The target was an acyl carrier protein from Actinomycetes, possibly a single domain of it. Its binding site was a largely acidic stretch of helices and loop, with a few hydrophobic and basic side chains.

Target sequence: MTTDPVTTTPRTPRLTPEQVLDIVGAELRAELRLEEHALTAGDHLDLLPGADSVRLMRVIAALERRYDIEFDDEEIRTAETVGDLGTLLIAGLGEAGSGR

Starting antibody Fv: VH: EVQLQESGPSLVKPSQTLSLTCSVTGDSIGRRTWSWIRKFPGNKLEYMGYITYKGRTRYHPSLKSRISITRDTSKNQYYLQLNSVTTEDTATYYCARGASRYWGQGTSVTVSS VL: DIVLTQSPATLSVTPGDSVSLSCRASQSLRAFLHWYQQKSHESPRLLIKYIMISMSGIPSRFSGSGSGTDFTLSINSVETEDFGMYFCQQSSSSPVTFGGGTKLEIK

Predicted starting complex, target first:
Amino acid sequence: MTTDPVTTTPRTPRLTPEQVLDIVGAELRAELRLEEHALTAGDHLDLLPGADSVRLMRVIAALERRYDIEFDDEEIRTAETVGDLGTLLIAGLGEAGSGR
Amino acid sequence: EVQLQESGPSLVKPSQTLSLTCSVTGDSIGRRTWSWIRKFPGNKLEYMGYITYKGRTRYHPSLKSRISITRDTSKNQYYLQLNSVTTEDTATYYCARGASRYWGQGTSVTVSS
Amino acid sequence: DIVLTQSPATLSVTPGDSVSLSCRASQSLRAFLHWYQQKSHESPRLLIKYIMISMSGIPSRFSGSGSGTDFTLSINSVETEDFGMYFCQQSSSSPVTFGGGTKLEIK
Repeated sequence: MTTDPVTTTPRTPRLTPEQVLDIVGAELRAELRLEEHALTAGDHLDLLPGADSVRLMRVIAALERRYDIEFDDEEIRTAETVGDLGTLLIAGLGEAGSGR
Repeated sequence: EVQLQESGPSLVKPSQTLSLTCSVTGDSIGRRTWSWIRKFPGNKLEYMGYITYKGRTRYHPSLKSRISITRDTSKNQYYLQLNSVTTEDTATYYCARGASRYWGQGTSVTVSS
Repeated sequence: DIVLTQSPATLSVTPGDSVSLSCRASQSLRAFLHWYQQKSHESPRLLIKYIMISMSGIPSRFSGSGSGTDFTLSINSVETEDFGMYFCQQSSSSPVTFGGGTKLEIK
């Protein structure tokens, strides 16, 4: 993760990596029925209890619908961890465009 | 409502360059991935390539030597150039948002002497 | 390149019939299989992404299923507006490829 500029009160809200992880984690917990499960960025998606390809794609689709974004299938295909889903969400919201 | 509209010549001679424009309304092209797809006579579809929101391109390997996809964010347009066309490039050309989520109307291009 | 083989090539039905359209891949696609409809004189429309996730506004009579290399688009109680071409498409491996299509036509 590259450094982002320090922001105090942006006109368009900018999500921190922690907030993005919380959003992704909430979707994973809801879809996989992992309520109150602690999730970290390093957790591998295919090793989460209840994970299968259909349920994981439902998480992807829910994020796309909620945030009106269209993830790139190549990037979805290579995502392995909870943190990788966070990176996808940041990129889809346009947050990565400001990271350099 | 997002709308995509292809424009360009309907007739191109062999060995020339086919140049098409996709004009987008209702969305900013700087935020999305944009693609070109074509449909040959006989209903065969070919995914030609795309340009990402960061300006990176990816092309079908069979076209890589003669295709270029570019964009102009200030005009909210993106473009296809296909060099050295032959009659086998006769097709309906579509622009599309995302990998192929929203499609334009399509424009028919004939390559003929 | 991943080859997608659609069958049957043509399916002639009466409105009200239920049908299944097959797409078979030359290698595993995982979840990266999508279905498109193209009616006469219209552009293609994405119906279902990732095997079974319906796009917004798609009638519930359309559903997708399958896994690995074998996928199905089902249409329960075909309506007159459903006639046209149906294509599967994979995004599991580059290059992205489409199937040859199934024409759904009125008997």

Numbering runs sequentially along each chain. Antibody residues are marked heavy or light, and all others belong to the target. Nothing was measured in a laboratory: every structure and outcome was a computed prediction. Each mutant was compared with the parent sequence, meaning the best design up to that point.

## Heavy 31 and light 50

The first mutant changed heavy arginine 31 to isoleucine and light tyrosine 50 to proline. The arginine had grazed Asp68, while the tyrosine lay against Met57 and hydrogen-bonded to Asp73. The predicted outcome was a large loss of binding, with no reliable pose. Proline lacks the hydroxyl and constrains the backbone, making it the likelier cause.

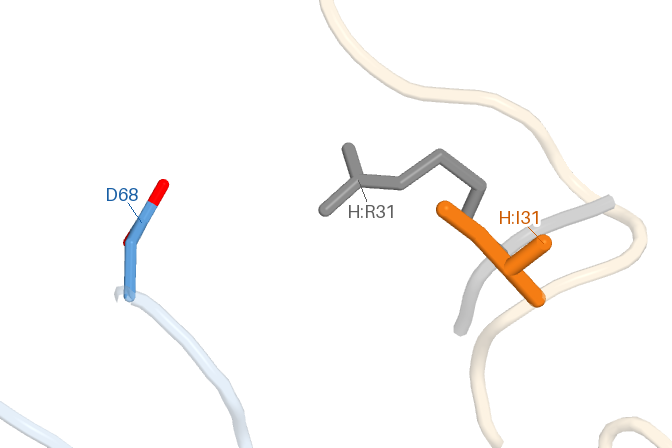
Heavy arginine 31 to isoleucine near Asp68, overlaid on the parent's pose, with the old side chain gray, the new one orange and the target blue. Throughout, dashed lines are the polar contacts of just the one model drawn; the description keeps to bonds found in a majority of the models.

## Heavy 32 and 58

Heavy arginine 32 to histidine was paired with heavy arginine 58 to valine. These arginines had formed salt bridges with Asp68 and Glu74, respectively. Predicted binding weakened. The histidine rested on Gly92 and the valine made no lasting contact, so the loss of two charge pairs probably outweighed the contacts gained elsewhere.

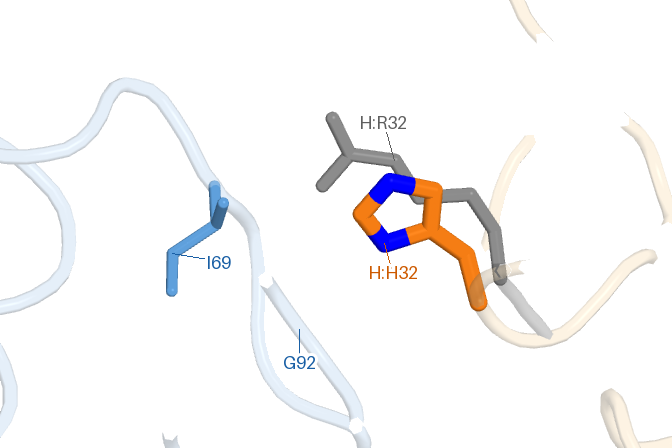
Heavy arginine 32 to histidine near Ile69 and Gly92, with the parent overlaid on the new pose.

## Heavy 53 and light 30

This mutant changed heavy tyrosine 53 to histidine and light arginine 30 to leucine, residues that had only brushed Ala91 and Arg77, respectively. It was predicted to bind worse than the parent. The histidine met Glu95, the leucine had no stable partner, and light Tyr50 stopped packing against Asp73. Removing a positive charge may have hurt on this acidic target.

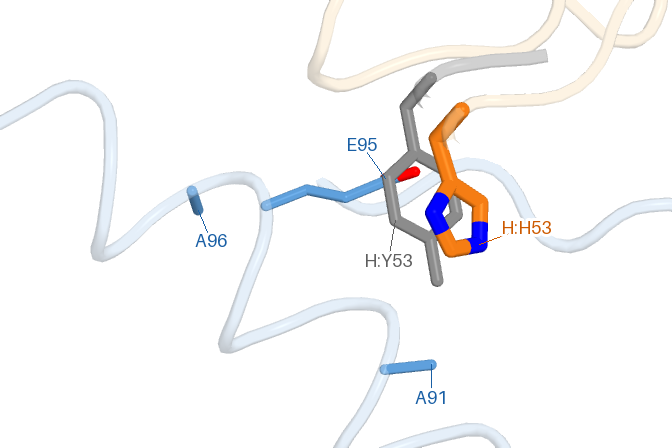
Heavy tyrosine 53 to histidine with Ala91, Glu95 and Ala96.

## Heavy 53 and light 32

Heavy tyrosine 53 to tryptophan, beside Ala91, accompanied light phenylalanine 32 to histidine, whose ring had covered Asp73, Ile76 and Arg77. The pair made the antibody a far poorer predicted binder, with no dependable pose. A smaller, polar ring may have suited that patch badly, or the tryptophan may have been too bulky.

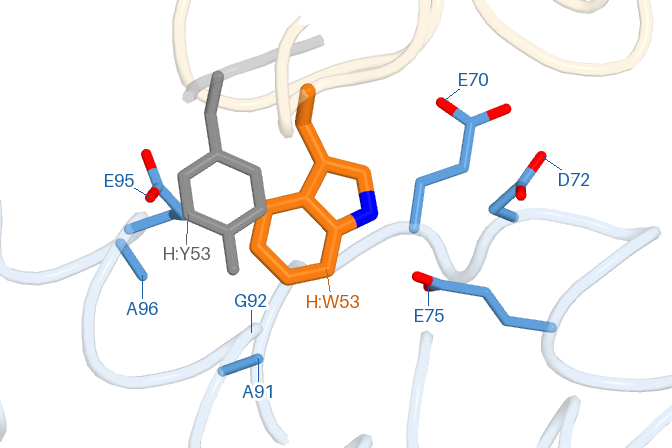
Heavy tyrosine 53 to tryptophan among target residues including Glu75, Ala91, Gly92 and Glu95.

## Heavy 33 and 52

The mutations were heavy threonine 33 to asparagine and heavy threonine 52 to arginine. Neither threonine had made a lasting target contact. The change boosted predicted binding, and this mutant became the parent sequence.

The arginine formed salt bridges with Asp72 and Glu75, while the asparagine only skimmed Asp72. Heavy Tyr50 also gained a hydrogen bond to Asp72, and light Ala31 settled against Ser53. A long, positive side chain reaching two acids was the likeliest explanation, although neither mutation was tested alone.

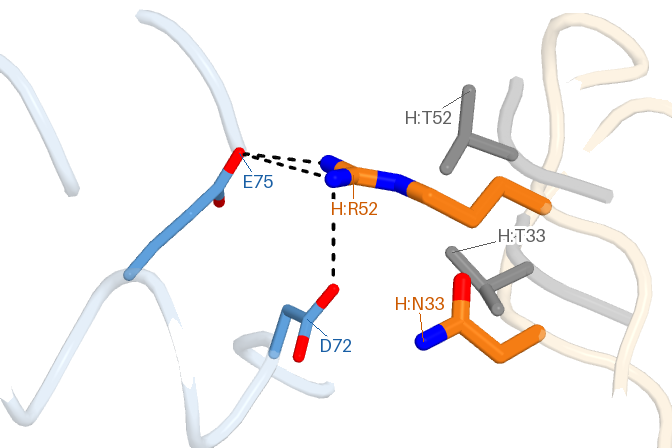
Heavy threonine 52 to arginine and threonine 33 to asparagine with Asp72 and Glu75.

## Heavy 53 and light 92

Heavy tyrosine 53 to lysine was combined with light serine 92 to glycine. The tyrosine had grazed Ala91, and the serine's backbone had hydrogen-bonded to Arg77. The result was a predicted gain in binding, and both mutations were carried forward.

The lysine hydrogen-bonded to the backbone of the target's Gly92, the new glycine kept the Arg77 bond, and heavy Arg101 gained a salt bridge with Glu64. A flexible amine may have suited the exposed carbonyls at that helix end better than a ring, though the glycine could also have contributed.

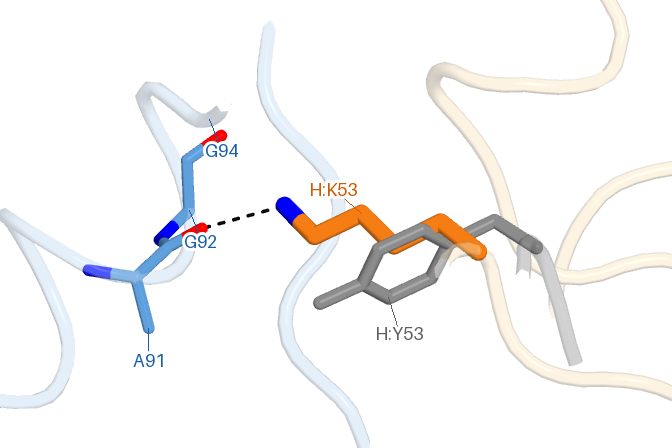
Heavy tyrosine 53 to lysine with Ala91, Gly92 and Gly94.

## Heavy 97 and light 32

Heavy arginine 97 to lysine altered the partner of Glu70, and light phenylalanine 32 to lysine replaced the ring over Asp73, Ile76 and Arg77. Predicted binding weakened sharply, and no reliable pose emerged. The heavy mutation preserved its charge, so suspicion fell mainly on trading the ring for a positive charge beside Arg77.

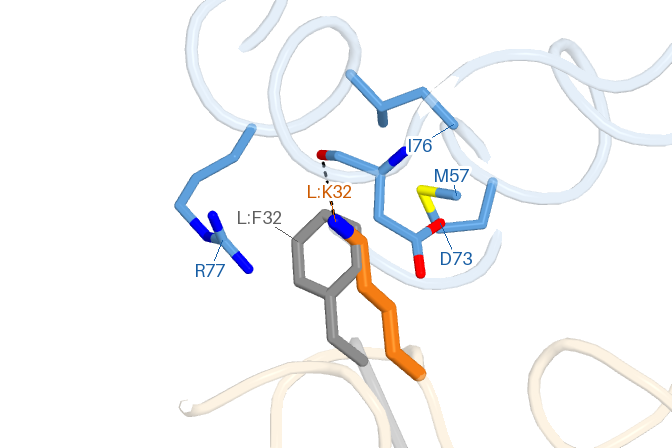
Light phenylalanine 32 to lysine with Met57, Asp73, Ile76 and Arg77.

## Light 91 and 93

This mutant carried light serine 91 to valine and light serine 93 to alanine. The first serine had hydrogen-bonded to Asp73 and, through its backbone, to Arg77, which the second only brushed. It bound worse than the parent in the prediction. Valine kept the backbone bond but had no hydroxyl for Asp73, and light Phe32 and light Tyr50 stopped packing against that aspartate, suggesting a local misfit.

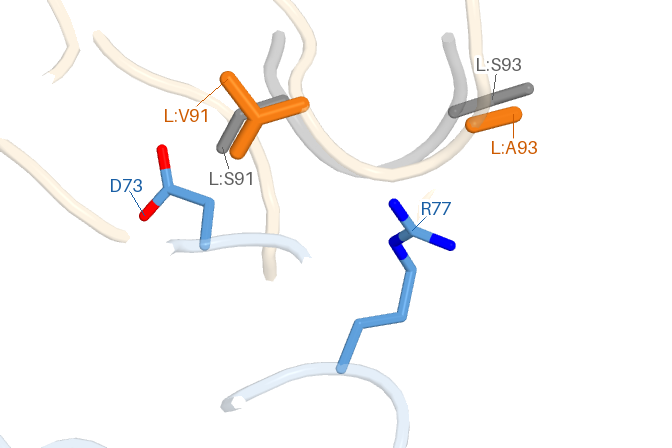
Light serine 91 to valine and serine 93 to alanine with Asp73 and Arg77.

## Light 52

Light methionine 52 to glutamate changed a residue that had rested on Val54. It made the antibody a stronger predicted binder and entered the parent sequence. The glutamate still packed against Val54 and added a salt bridge with the target's Arg58. This lone mutation apparently matched a basic spot on an otherwise acidic surface.

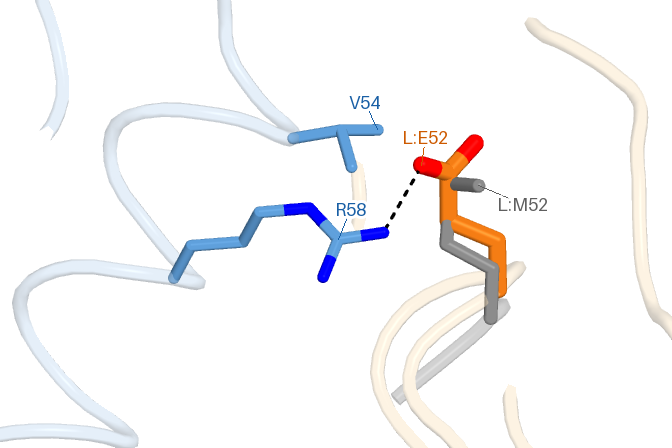
Light methionine 52 to glutamate with Val54 and Arg58.

## Light 54 and 91

Light serine 54 to leucine, at a position with no stable contact, joined light serine 91 to valine, at the hydrogen bond to Asp73. Together they impaired predicted binding. The leucine found no partner, while the serine's bond and both aromatic rings' packing against Asp73 were lost again, pointing to the valine.

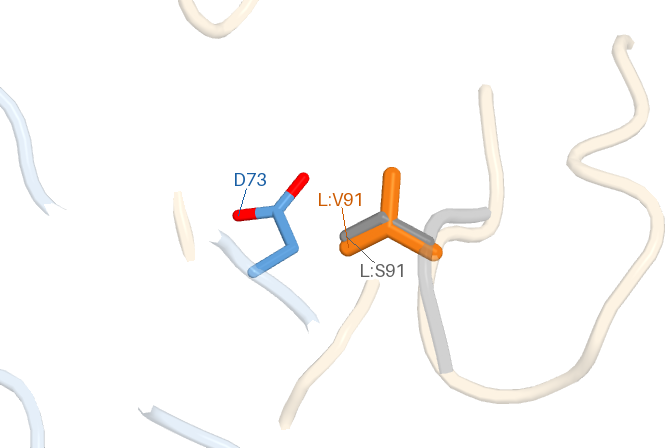
Light serine 91 to valine beside Asp73.

## Heavy 32 and 57

Heavy arginine 32 to histidine came with heavy threonine 57 to alanine. The arginine had held both the side chain and the backbone of Asp68, whereas the threonine had no regular partner. The outcome was a predicted loss of binding. Histidine, shorter and mostly neutral, only grazed Glu70, and heavy Lys53 lost its bond to Gly92. Releasing Asp68 was the probable cause.

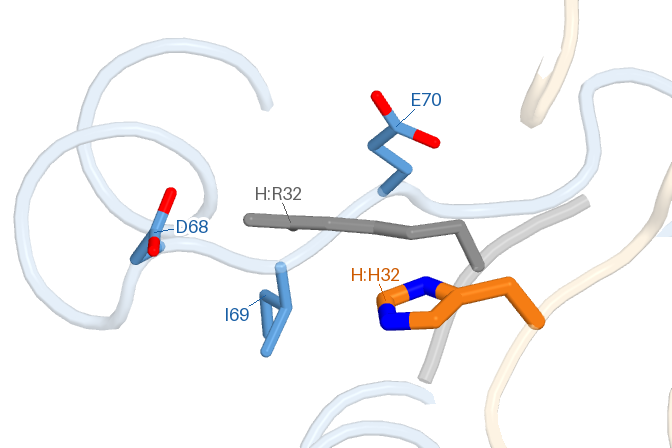
Heavy arginine 32 to histidine with Asp68, Ile69 and Glu70.

## Light 91

Light serine 91 to valine, at the hydrogen bond to Asp73, was next made alone. Predicted binding weakened. That bond disappeared, as did the packing of light Phe32 and light Tyr50 against Asp73. Valine was therefore enough to cause a loss, probably because a branched, nonpolar group fitted poorly beside the enclosed carboxylate.

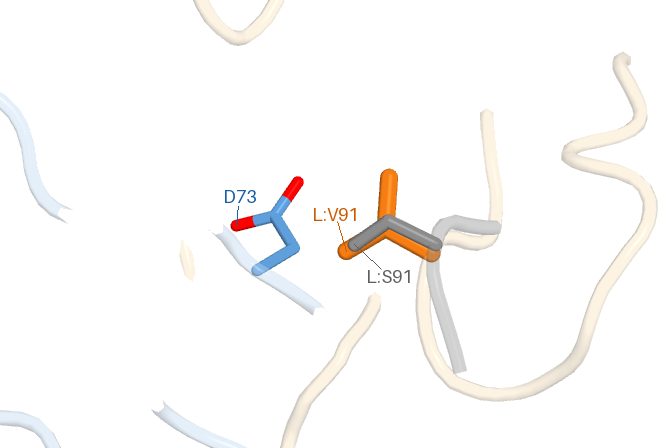
The single mutation light serine 91 to valine beside Asp73.

## Heavy 32 and light 94

Heavy arginine 32 to histidine, at the Asp68 contact, was paired with light serine 94 to aspartate, where the serine had hydrogen-bonded to Glu74. The mutant was predicted to bind worse than the parent. The histidine again left Asp68. The aspartate formed a salt bridge with Arg77 but sat close to Glu74, so repulsion may have offset that gain.

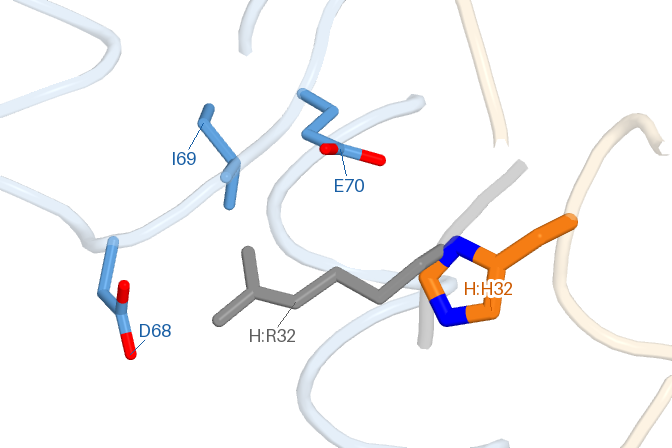
Heavy arginine 32 to histidine near Asp68, Ile69 and Glu70.

## Light 30 and 50

The mutations were light arginine 30 to leucine and light tyrosine 50 to methionine. The arginine had bonded to the Arg77 backbone, and the tyrosine had bridged Met57 and Asp73. The pair left the antibody far weaker in predicted binding. Leucine made no lasting contact, and methionine kept only Met57. Hydrophobic packing evidently could not replace the two hydrogen bonds.

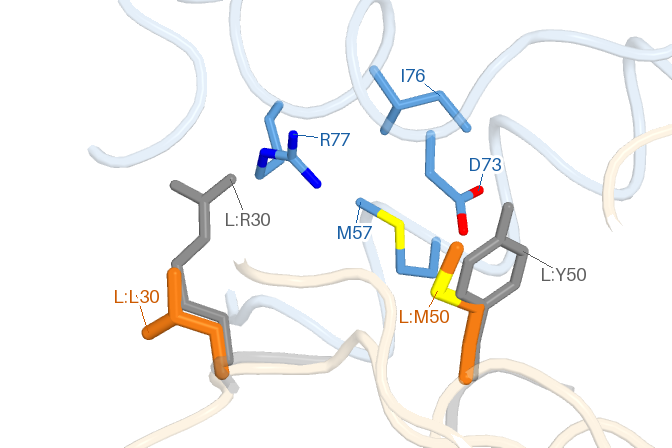
Light tyrosine 50 to methionine and arginine 30 to leucine with Met57, Asp73, Ile76 and Arg77.

## Light 32 and 92

Light phenylalanine 32 to leucine replaced the ring over Asp73, Ile76 and Arg77, and light glycine 92 to alanine altered a residue whose backbone bonded to Arg77. The changes impaired predicted binding. Alanine kept that bond, but leucine reached only Arg77, and light Tyr50 switched its hydrogen bond from Asp73 to Glu64. The broad ring may have been holding this cluster in place.

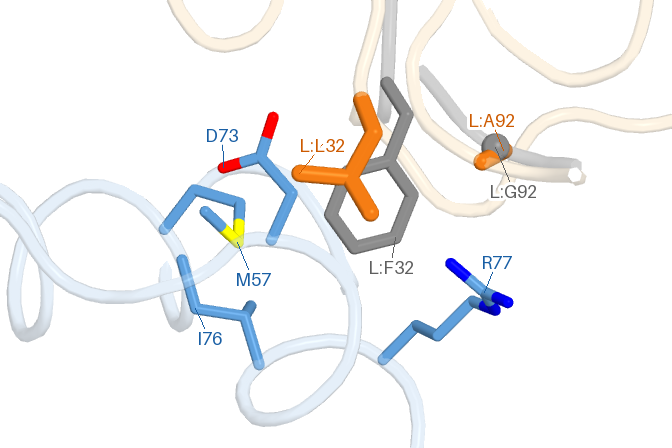
Light phenylalanine 32 to leucine and glycine 92 to alanine with Met57, Asp73, Ile76 and Arg77.

## Heavy 97 and 100

Heavy arginine 97 to methionine was combined with heavy serine 100 to glycine. The arginine had formed a salt bridge with Glu70, and the serine had no stable contact. The result was a predicted loss of binding. Methionine merely brushed Glu70. Heavy Ala99 gained a backbone bond to Glu70 and heavy Arg101 paired with Asp68, but these apparently did not compensate.

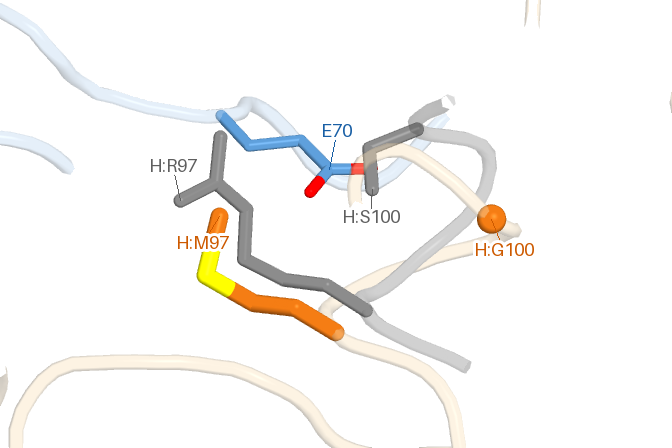
Heavy arginine 97 to methionine and serine 100 to glycine near Glu70.

## Heavy 100 and light 91

Heavy serine 100 to glycine, at a position without a regular partner, accompanied light serine 91 to asparagine, which replaced a residue bonded to Asp73 and Arg77. Predicted binding weakened. Yet asparagine kept those contacts and added a side-chain bond to Arg77, and light His34 gained one to Asp73. The contacts did not explain the loss, and either mutation could have been responsible.

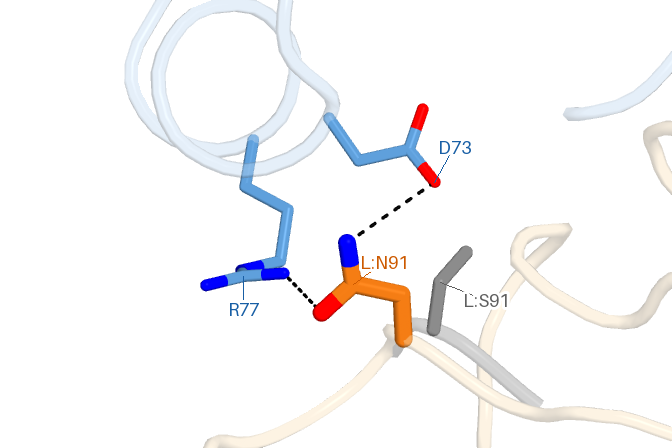
Light serine 91 to asparagine with Asp73 and Arg77.

## The best design and the target's preferences

The best design carried heavy threonine 33 to asparagine, threonine 52 to arginine and tyrosine 53 to lysine, with light methionine 52 to glutamate and serine 92 to glycine. It was predicted to bind far better than the starting antibody, with a confidently modelled interface.

Final sequence: VH: EVQLQESGPSLVKPSQTLSLTCSVTGDSIGRRNWSWIRKFPGNKLEYMGYIRKKGRTRYHPSLKSRISITRDTSKNQYYLQLNSVTTEDTATYYCARGASRYWGQGTSVTVSS VL: DIVLTQSPATLSVTPGDSVSLSCRASQSLRAFLHWYQQKSHESPRLLIKYIEISMSGIPSRFSGSGSGTDFTLSINSVETEDFGMYFCQQSGSSPVTFGGGTKLEIK

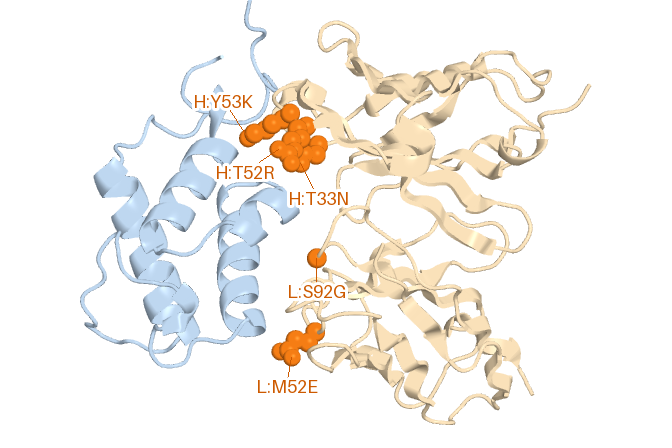
The final complex, with the target pale blue, the antibody pale orange and the mutated side chains as orange spheres.

The predictions favored long, positive side chains along the acidic stretch: heavy Arg31 and Arg32 at Asp68, heavy Arg97 at Glu70, heavy Arg52 at Asp72, Glu74 and Glu75, and heavy Arg58 at Glu74. Heavy Lys53 suited the backbone of Ala91 and Gly92, and light Lys49 paired with Glu64. Near the target's Val54 and Arg58 the preferred charge reversed, favoring light Glu52 beside the hydrophobic light Ile53.

Around Asp73, Met57, Ile76 and Arg77, the predictions favored aromatic rings at light 32 and 50, with hydroxyls on light Tyr50 and the small light Ser91 to bond to the aspartate. They disfavored valine at light 91 and, on the evidence of paired mutations, replacing either ring, removing the positive charge from interface arginines or placing an acid beside Glu74.